# A nanobody against Arp2/3 complex subunit 5

The target is actin-related protein 2/3 complex subunit 5 from Saccharomycetales yeast, part of the assembly that nucleates branched actin filaments.

Target sequence: MEDWRRIDIDAYDPDRGLTEEDLRPAAAPVTSQEVSTKAQQVRTLSGRGSFGDSLAYALTDPPYGADEGSKALYLSSVLEALQGVKQSEIPEVVKSLDRDQQDALIKVIYRGMETKDGQKQGGLLLSWFDKTIEVTGNGPIVRYMSDKRVL

The binder is a 124-residue nanobody with three binding loops, CDR1 to CDR3.

Starting sequence: QVQLVESGGGLVQPGGSLRLSCAASGFTIEAYSMGWFRQDPGKEREFVAALDPGSGSTAYADSVKGRFTISRDNAKNTLYLQMNNPKPEDTAVYYCARSNRSRGIYSAEEYNYWGQGTQVTVSS

This is the structural model for those sequences.
């Protein structure tokens, strides 16, 4: 296993000049197959009624570096999982998520409000937004505004 | 409550086999990265094997590759470590662990939940 600290040390390659990619916020590349597999697993967990675990899985390492079609597939699977959680259980599900997962949840909610499929479920997304902020406060919103990784 | 309970440890002869089990409760095992670590007294926990969520991709420490196999049974919500051809240097307390990350994690610091451990002793 490579030391994770070496990734920071080796981030610059002196034989390679600055490129367009070097000037953009970095997101780890994700293949369409990887996203399809992740979305399928989210649906499998949701199909078993394990919606909290489905969301925890979905919100871990979101596919920020994926193409737009793959992101739409991913978002569809997450929206389905959100539907499965009873309104009274949302606060406990949010509390069970770590900070990175809570930040990802806010991104899913905002992105869903921008899409036609998510807008069909605007009430659900607004409910999740309100209850998430009740648990987390405004921290995830503030971090969302400064985080350039996009779903 | 998240709980991990190891079992199956004990005395085994070199060249034999032993299967460790880790019963998980309070969560769905296939949704998380799961790992096995081991520890000698006075030393840090050493990575043995990890199993990624979903697809179940595996990773192994070089010292156990080809001899140990990590697996899970989703229906029983149980993680396994099959230890074939154990050697005296495999003697340790073995721990089952869960991480919230979705990819293989080699460092014990990335694991959030731990079992109590089960002793494996390989006779000389």
């Amino acid at each position: 296993m490579e030391d994770w600290r070496r990734i920071d040390i080796d981030a610059y390659d002196p034989d390679r000049g600055l490129t367009e990619e070097d000037l953009r916020p970095a997101a780890a590349p994700v293949t369409s197959q990887e996203v399809s597999t992740k979305a399928q697993q989210v649906r499998t967990l949701s199909g078993r009624g394990s919606f909290g675990d489905s969301l925890a899985y979905a919100l871990t390492d979101p596919p920020y570096g994926a193409d737009e079609g793959s992101k739409a597939l991913y978002l569809s699977s997450v929206l389905e999982a959100l539907q499965g959680v009873k309104q009274s259980e949302i606060p406990e599900v949010v509390k069970s998520l770590d900070r990175d997962q809570q930040d990802a949840l806010i991104k899913v909610i905002y992105r869903g409000m921008e899409t036609k499929d998510g807008q069909k479920q605007g009430g659900l997304l607004l409910s999740w937004f309100d209850k998430t902020i009740e648990v987390t406060g405004n921290g995830p919103i503030v971090r969302y505004m400064s985080d350039k990784r996009v779903l | 409550q998240v709980q991990l309970v190891e079992s199956g440890g004990g005395l085994v002869q070199p060249g034999g086999s032993l299967r460790l089990s880790c019963a998980a409760s309070g969560f769905t095992i296939e949704a998380y990265s799961m790992g096995w670590f081991r520890q000698d007294p006075g030393k840090e926990r050493e990575f043995v094997a990890a199993l990624d969520p979903g697809s179940g991709s595996t990773a192994y420490a070089d010292s156990v590759k080809g001899r140990f196999t990590i697996s899970r049974d989703n229906a029983k919500n149980t993680l396994y470590l099959q230890m074939n051809n154990p050697k005296p240097e495999d003697t340790a307390v073995y721990y089952c662990a869960r991480s919230n990350r979705s990819r293989g994690i080699y460092s014990a610091e990335e694991y959030n939940y731990w079992g109590q451990g089960t002793q494996v002793t390989v006779s000389s």

Residues are numbered sequentially along each chain, not by an antibody scheme, and all mutations are in the binder. The structures and their implications for binding are computed, and none has been tested experimentally.

The site spans a helical surface, from target Gln41 to Tyr57, and the adjoining loop bearing Thr60 and Asp61. In the starting design, CDR1 lies against the helices. Its Thr28 and Tyr32 hydrogen-bond to target Asp53, Ala31 packs against target Leu45 and Asp53, and Glu30 forms a salt bridge with target Arg48. Pro53 of CDR2 rests on target Tyr57, while Asn100 and Ser102 of CDR3 meet the loop. Each step mutates the best design so far, called the current lead.

## CDR3 and CDR1 at the target surface

In the first step, the Asn100→Asp/Arg103→Pro variant is predicted to associate far less readily than the starting design. Asn100 had made a backbone hydrogen bond to target Thr60, and Arg103 had grazed target Asp61. The variant has no reliable pose. Added negative charge near an acidic surface could be responsible, as could a proline constraining CDR3.

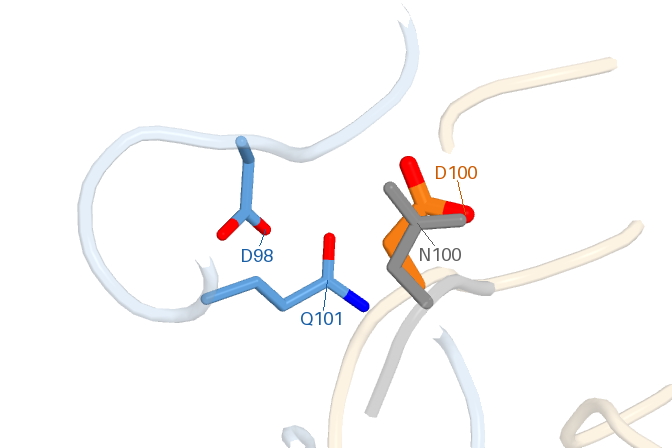
Asn100→Asp laid onto the earlier pose near target Asp98 and Gln101, with the old side chain gray, the new one orange and target residues blue. In every panel, a dashed line is a polar contact in that particular model; some don't hold up in repeat predictions, and the text doesn't count them.

Thr28→Ser/Ala31→Met, in CDR1, appears highly detrimental to predicted binding. Both original residues pack against target Leu45 and Asp53, and Thr28 also hydrogen-bonds to target Ser50 and Asp53. The model cannot place the variant with confidence. Serine keeps the hydroxyl, so crowding by the much longer methionine is the likelier cause.

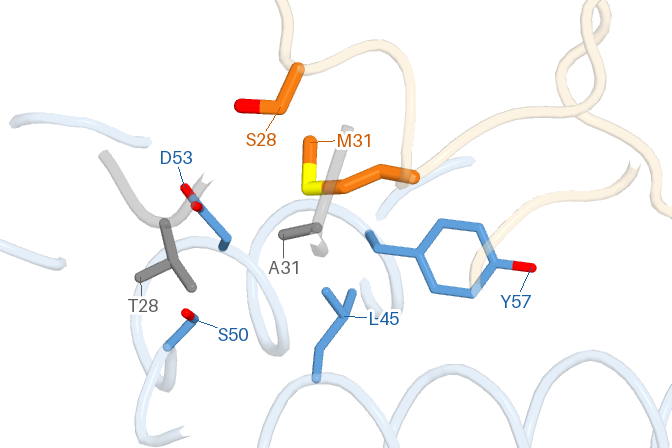
Thr28→Ser/Ala31→Met beside target Leu45, Ser50, Asp53 and Tyr57.

Ser102→Thr/Arg103→Tyr is predicted to make binding much weaker. Ser102 had packed against target Thr60 and hydrogen-bonded to Asp61, and no dependable arrangement replaces these contacts. Branching at position 102 or loss of positive charge at 103 may suit this acidic loop poorly.

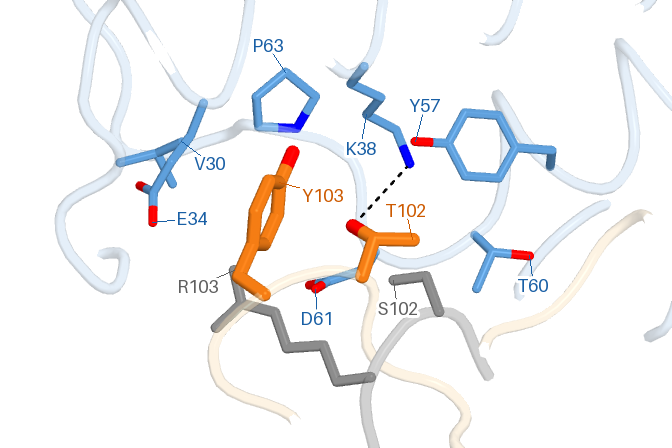
Ser102→Thr/Arg103→Tyr near target Tyr57, Thr60 and Asp61.

The Arg101→Asp/Tyr106→Phe mutations compromise computed affinity. Arg101 only brushed target Thr60, Asp101 makes no stable contact, and position 106 makes none in either form. Elsewhere, Arg103 gains a salt bridge with target Asp100, but Ser102 loses its packing against Thr60. The charge reversal may unsettle CDR3. The starting design remains the current lead.

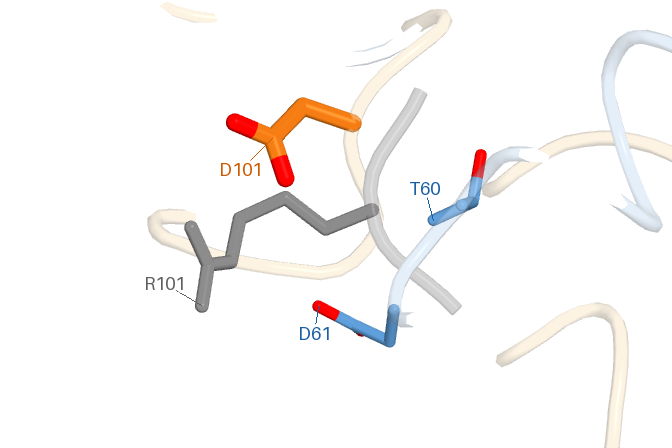
Arg101→Asp near target Thr60 and Asp61.

The Arg101→Ser/Ser102→Lys variant is expected to associate more readily and becomes the current lead. Ser101 hydrogen-bonds to target Asp98. Lys102 retains the packing against target Thr60 and replaces the hydrogen bond to Asp61 with a salt bridge, while Asn100 gains a hydrogen bond to the backbone of target Ser96. In effect, the positive charge moves along by one residue, to where it meets a carboxylate. This plausibly helps, although either mutation could contribute.

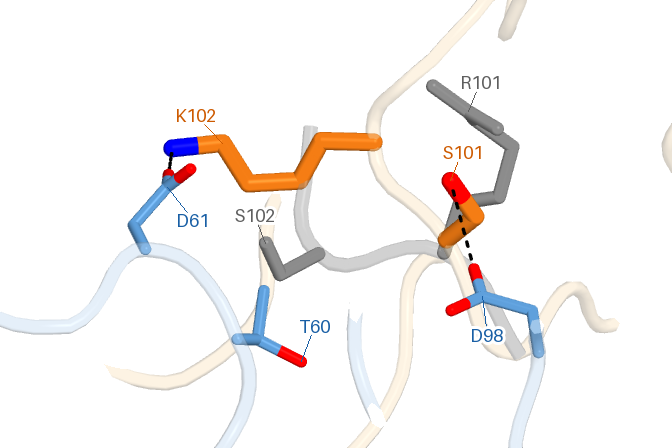
Arg101→Ser/Ser102→Lys with target Thr60, Asp61 and Asp98, the old binder laid onto the new pose.

## CDR1 and CDR2 along the helices

Thr28→Ser/Glu30→Asp appears beneficial to modeled binding, and both mutations are carried forward. Ser28 gives up packing against target Leu45, keeps the hydrogen bonds to Asp53 and restores one to Ser50 that the preceding lead lacked. Asp30 preserves the salt bridge with target Arg48 and adds hydrogen bonding to Gln41. Ala31 gains packing against target Leu45 and Asn100 bonds to target Gln101, although Ser101 lets go of Asp98. Shorter side chains with the same functional groups may seat CDR1 more closely. The result also points to Met31 as the earlier liability.

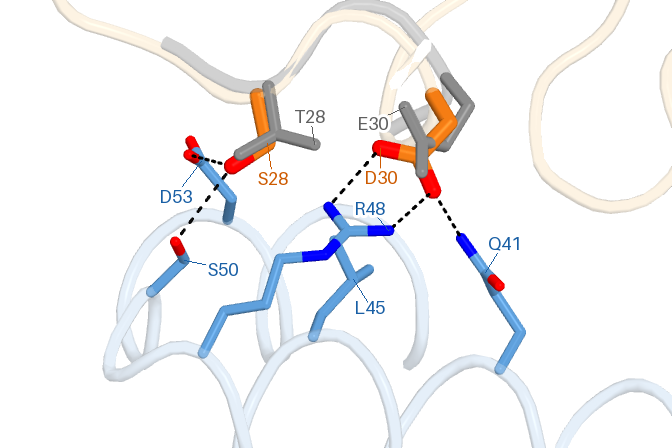
Thr28→Ser/Glu30→Asp among target Gln41, Leu45, Arg48, Ser50 and Asp53.

Phe27→Val/Gly54→Asn is computed to make binding far weaker. Position 27 stays in marginal contact with target Asp53. In CDR2, Asn54 packs against and hydrogen-bonds to target Tyr57, which glycine had scarcely reached. However, the binder shifts, and Asn100 loses its hydrogen bond to target Gln101. The new side chain may displace the binder, or the missing phenyl ring may alter the shape of CDR1.

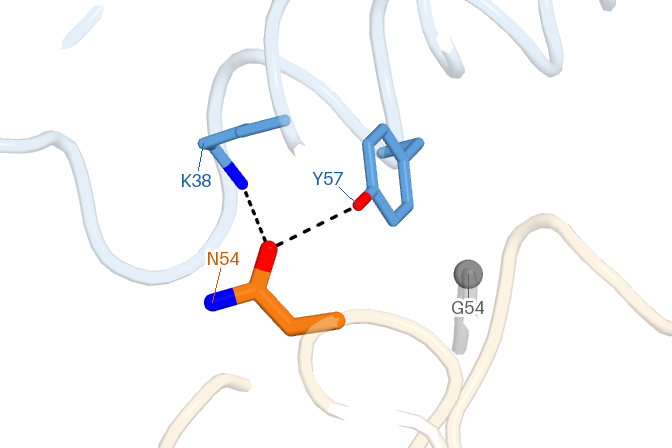
Gly54→Asn near target Lys38 and Tyr57, with the old binder laid onto the new pose.

The Asp30→Leu/Ala31→His mutations severely compromise predicted affinity, leaving no credible pose. Leucine cannot reproduce the side-chain bonds of Asp30 to target Gln41 and Arg48. Histidine puts a ring where the alanine methyl group had fitted against target Leu45 and Asp53. Either change could account for the loss.

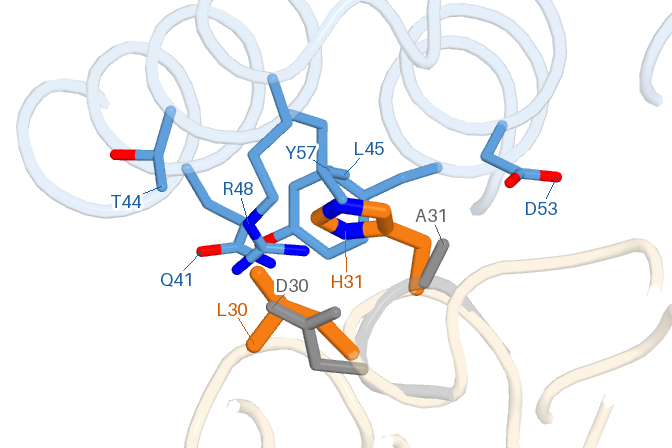
Asp30→Leu/Ala31→His laid onto the earlier pose beside target Gln41, Leu45, Arg48 and Asp53.

The Asp30→Glu/Gly54→Val variant is predicted to associate less readily than the current lead. Glu30 still engages target Arg48 and Gln41 and adds packing against Leu45. Val54 packs against target Tyr57 and Thr60, but Pro53 loses its own contact with Tyr57, and binder Asp52 comes close to the like charge of target Asp61. Ser28 and Ala31 also lose contacts, despite new hydrogen bonds from CDR3. Since the acid at position 30 is conserved, disturbance of CDR2 by valine seems the likelier cause.

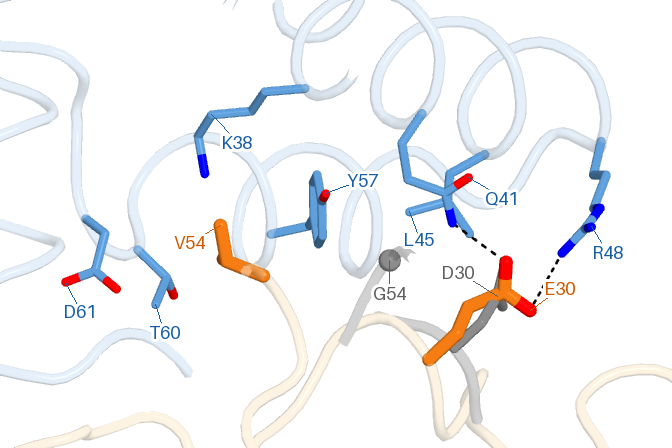
Asp30→Glu/Gly54→Val with target Gln41, Leu45, Arg48, Tyr57 and Thr60.

Phe27→Arg/Ser28→Tyr appears strongly detrimental to binding in the model. Arg27 forms a salt bridge with target Asp53, and Tyr28 packs against target Arg48, Ser50 and Asp53. Yet the side-chain hydrogen bonds of Ser28 disappear, the pose moves, and Asn100 again loses its bond to target Gln101. The added contacts evidently do not make up for disrupting the original fit.

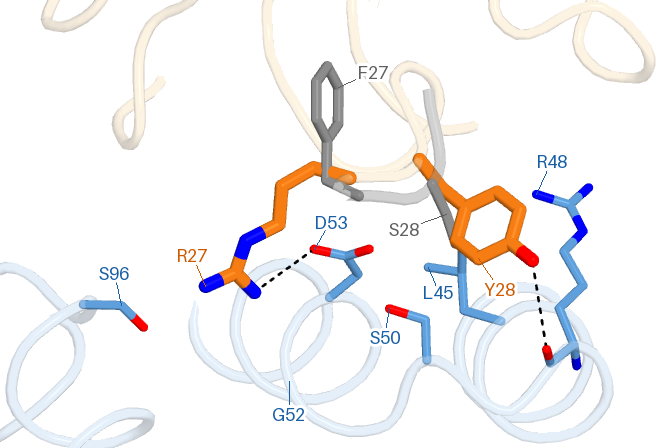
Phe27→Arg/Ser28→Tyr near target Arg48, Ser50 and Asp53.

## The polar contacts of CDR3 and CDR1

Phe27→Ile/Asn100→Phe is expected to make binding much weaker. Ile27, like phenylalanine, hardly reaches target Asp53. Phe100 still packs against target Gln101 but has no amide with which to hydrogen-bond, and Lys102 loses its packing against target Thr60. This suggests that position 100 needs polarity, although a structural cost at position 27 remains possible.

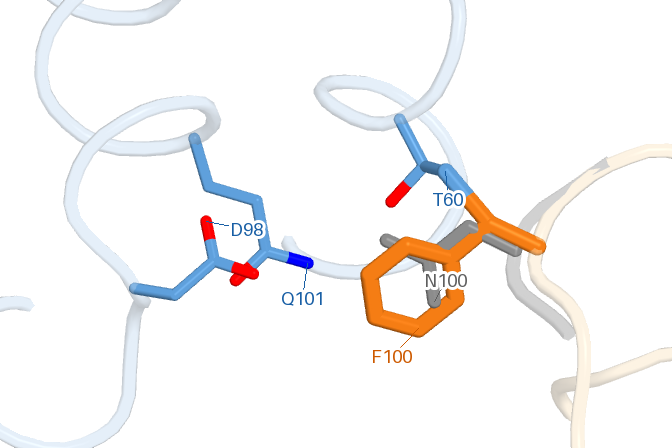
Asn100→Phe near target Thr60, Asp98 and Gln101, with the old binder laid onto the new pose.

The Ala31→Gly/Lys102→Glu mutations sharply compromise modeled affinity, and the complex has no well-defined arrangement. Glycine removes the methyl group that lay against target Leu45 and Asp53. Glutamate replaces a lysine packed against target Thr60 and would probably be repelled by the neighboring Asp61.

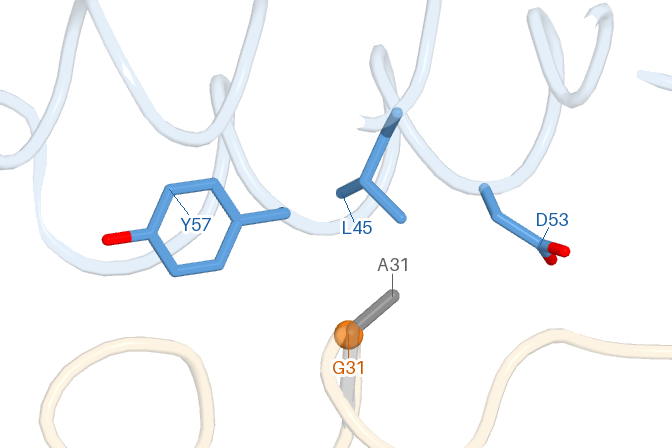
Ala31→Gly laid onto the earlier pose beside target Leu45, Asp53 and Tyr57.

The Pro53→Met/Asn100→Tyr variant is computed to associate far less readily. Met53 keeps the packing against target Tyr57 and extends it to Thr60. Tyr100, however, makes no lasting target contact, whereas asparagine had packed against and hydrogen-bonded to Gln101. A ring seems a poor substitute for the small amide even with a hydroxyl attached, though losing the rigid proline may also matter.

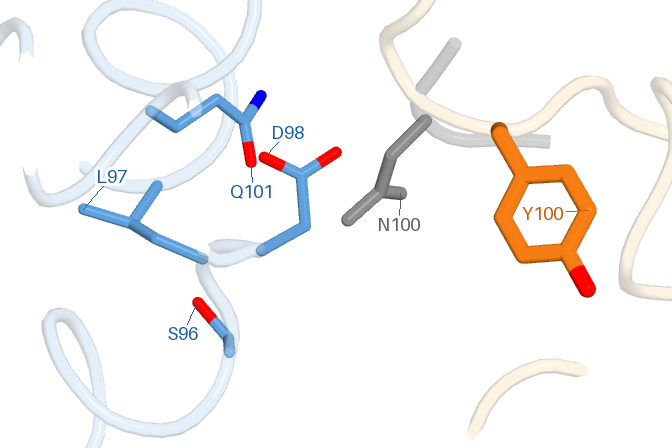
Asn100→Tyr near target Ser96, Leu97, Asp98 and Gln101.

Asp30→Gly/Gly54→Ile appears very detrimental to predicted binding and yields no trustworthy pose. Glycine removes the carboxylate that paired with target Arg48. Isoleucine adds bulk beside target Tyr57, at a position where asparagine and valine also accompanied losses.

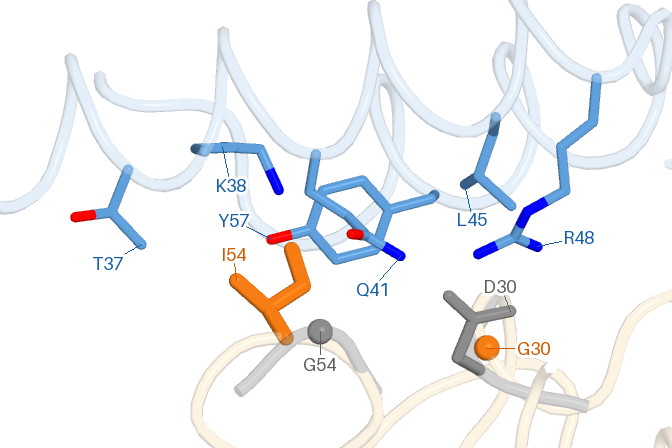
Asp30→Gly/Gly54→Ile laid onto the earlier pose near target Gln41, Arg48 and Tyr57.

Asp30→Glu/Glu110→Val is predicted to make binding stronger, and this variant becomes the current lead. Glu30 keeps the salt bridge with target Arg48 and trades hydrogen bonding to Gln41 for packing against Leu45. Ser28 loses its bond to target Ser50, and Ala31 its contact with Leu45. In CDR3, Asn100 gains packing against target Asp98, and Lys102 regains its salt bridge with Asp61. Position 110 makes no persistent contact before or after, so any benefit there is indirect, perhaps through reduced negative charge or a change in loop shape. The contacts do not show which mutation matters more.

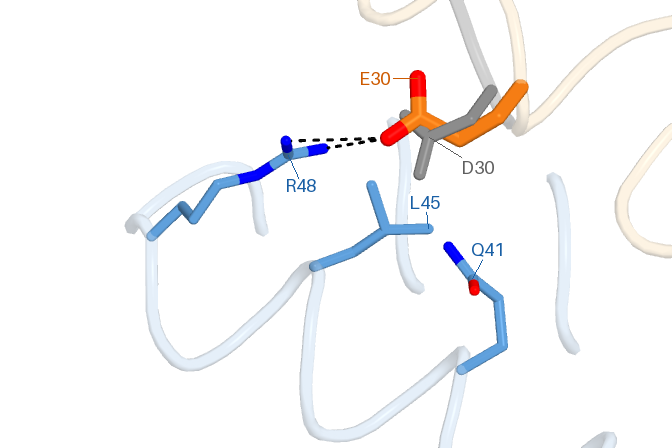
Asp30→Glu beside target Gln41, Leu45 and Arg48.

The Phe27→Trp/Lys102→Leu mutations greatly compromise expected affinity. Trp27 has no stable target contact. Leu102 packs against target Asp61 and bonds to it through the backbone, but cannot form a salt bridge. The binder repositions, bringing Ala31 to target Tyr57 and Tyr32 to target Gln101, while Ser28 and Tyr32 each lose hydrogen bonding to target Asp53. Both ends of the interface thus give up polar anchors, which probably explains the decline.

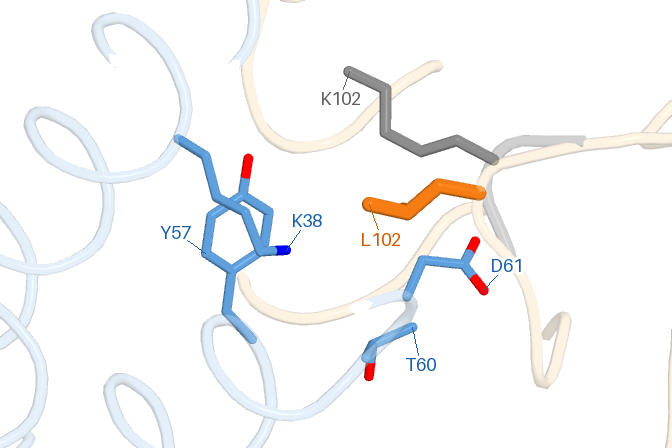
Lys102→Leu near target Tyr57, Thr60 and Asp61, with the old binder laid onto the new pose.

The Glu30→Lys/Tyr32→His variant is predicted to associate far less readily than the current lead, and its placement is uncertain. Lysine would face the positive charge of target Arg48. The shorter histidine may fail to reproduce the hydrogen bond of Tyr32 to target Asp53 and its packing against Ala56.

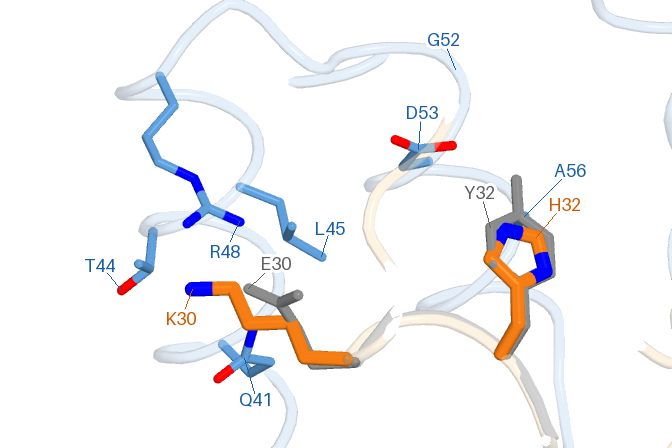
Glu30→Lys/Tyr32→His laid onto the earlier pose near target Leu45, Arg48, Asp53 and Ala56.

## The whole interface

The best design carries Thr28→Ser/Arg101→Ser/Ser102→Lys/Glu110→Val, with position 30 back at its original glutamate. Its interface is modeled with confidence, and its predicted binding is far better than that of the starting design.

Final sequence: QVQLVESGGGLVQPGGSLRLSCAASGFSIEAYSMGWFRQDPGKEREFVAALDPGSGSTAYADSVKGRFTISRDNAKNTLYLQMNNPKPEDTAVYYCARSNSKRGIYSAEVYNYWGQGTQVTVSS

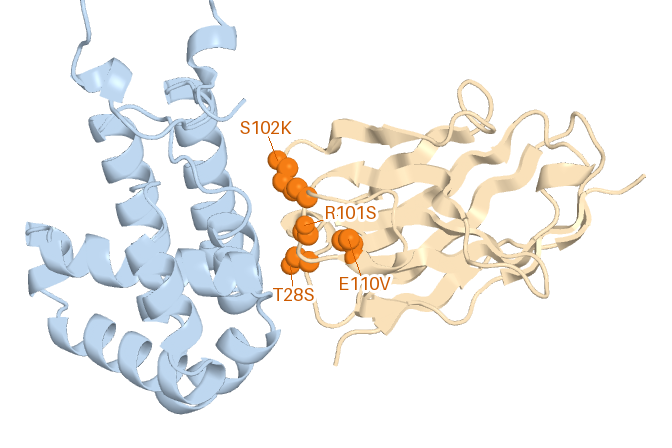
The final complex, with the target pale blue, the binder pale orange and side chains that differ from the start shown as orange spheres.

Because every step pairs two mutations, preferences at single positions are inferences. On the helices, the predictions favor a small hydroxyl residue at binder position 28 and tyrosine at 32, both bonding to target Asp53. They also favor an acid at 30, either aspartate or glutamate, opposite target Arg48. Alanine suits the close fit at 31, and Pro53 supplies packing against target Tyr57. In CDR3, they favor asparagine at 100 for hydrogen bonding to target Ser96 and Gln101, and lysine at 102 to lie against target Thr60 and pair with Asp61.

The predictions disfavor bulky residues at 28, 31 and 100, loss of the acid at 30, and new negative charge at 100 to 102. They also favor keeping Phe27 and Gly54, which contact the target only lightly but may maintain the shape and fit of their loops. Extra local contacts are not favored when they cost the hydrogen bonds and salt bridges that hold the binder in place.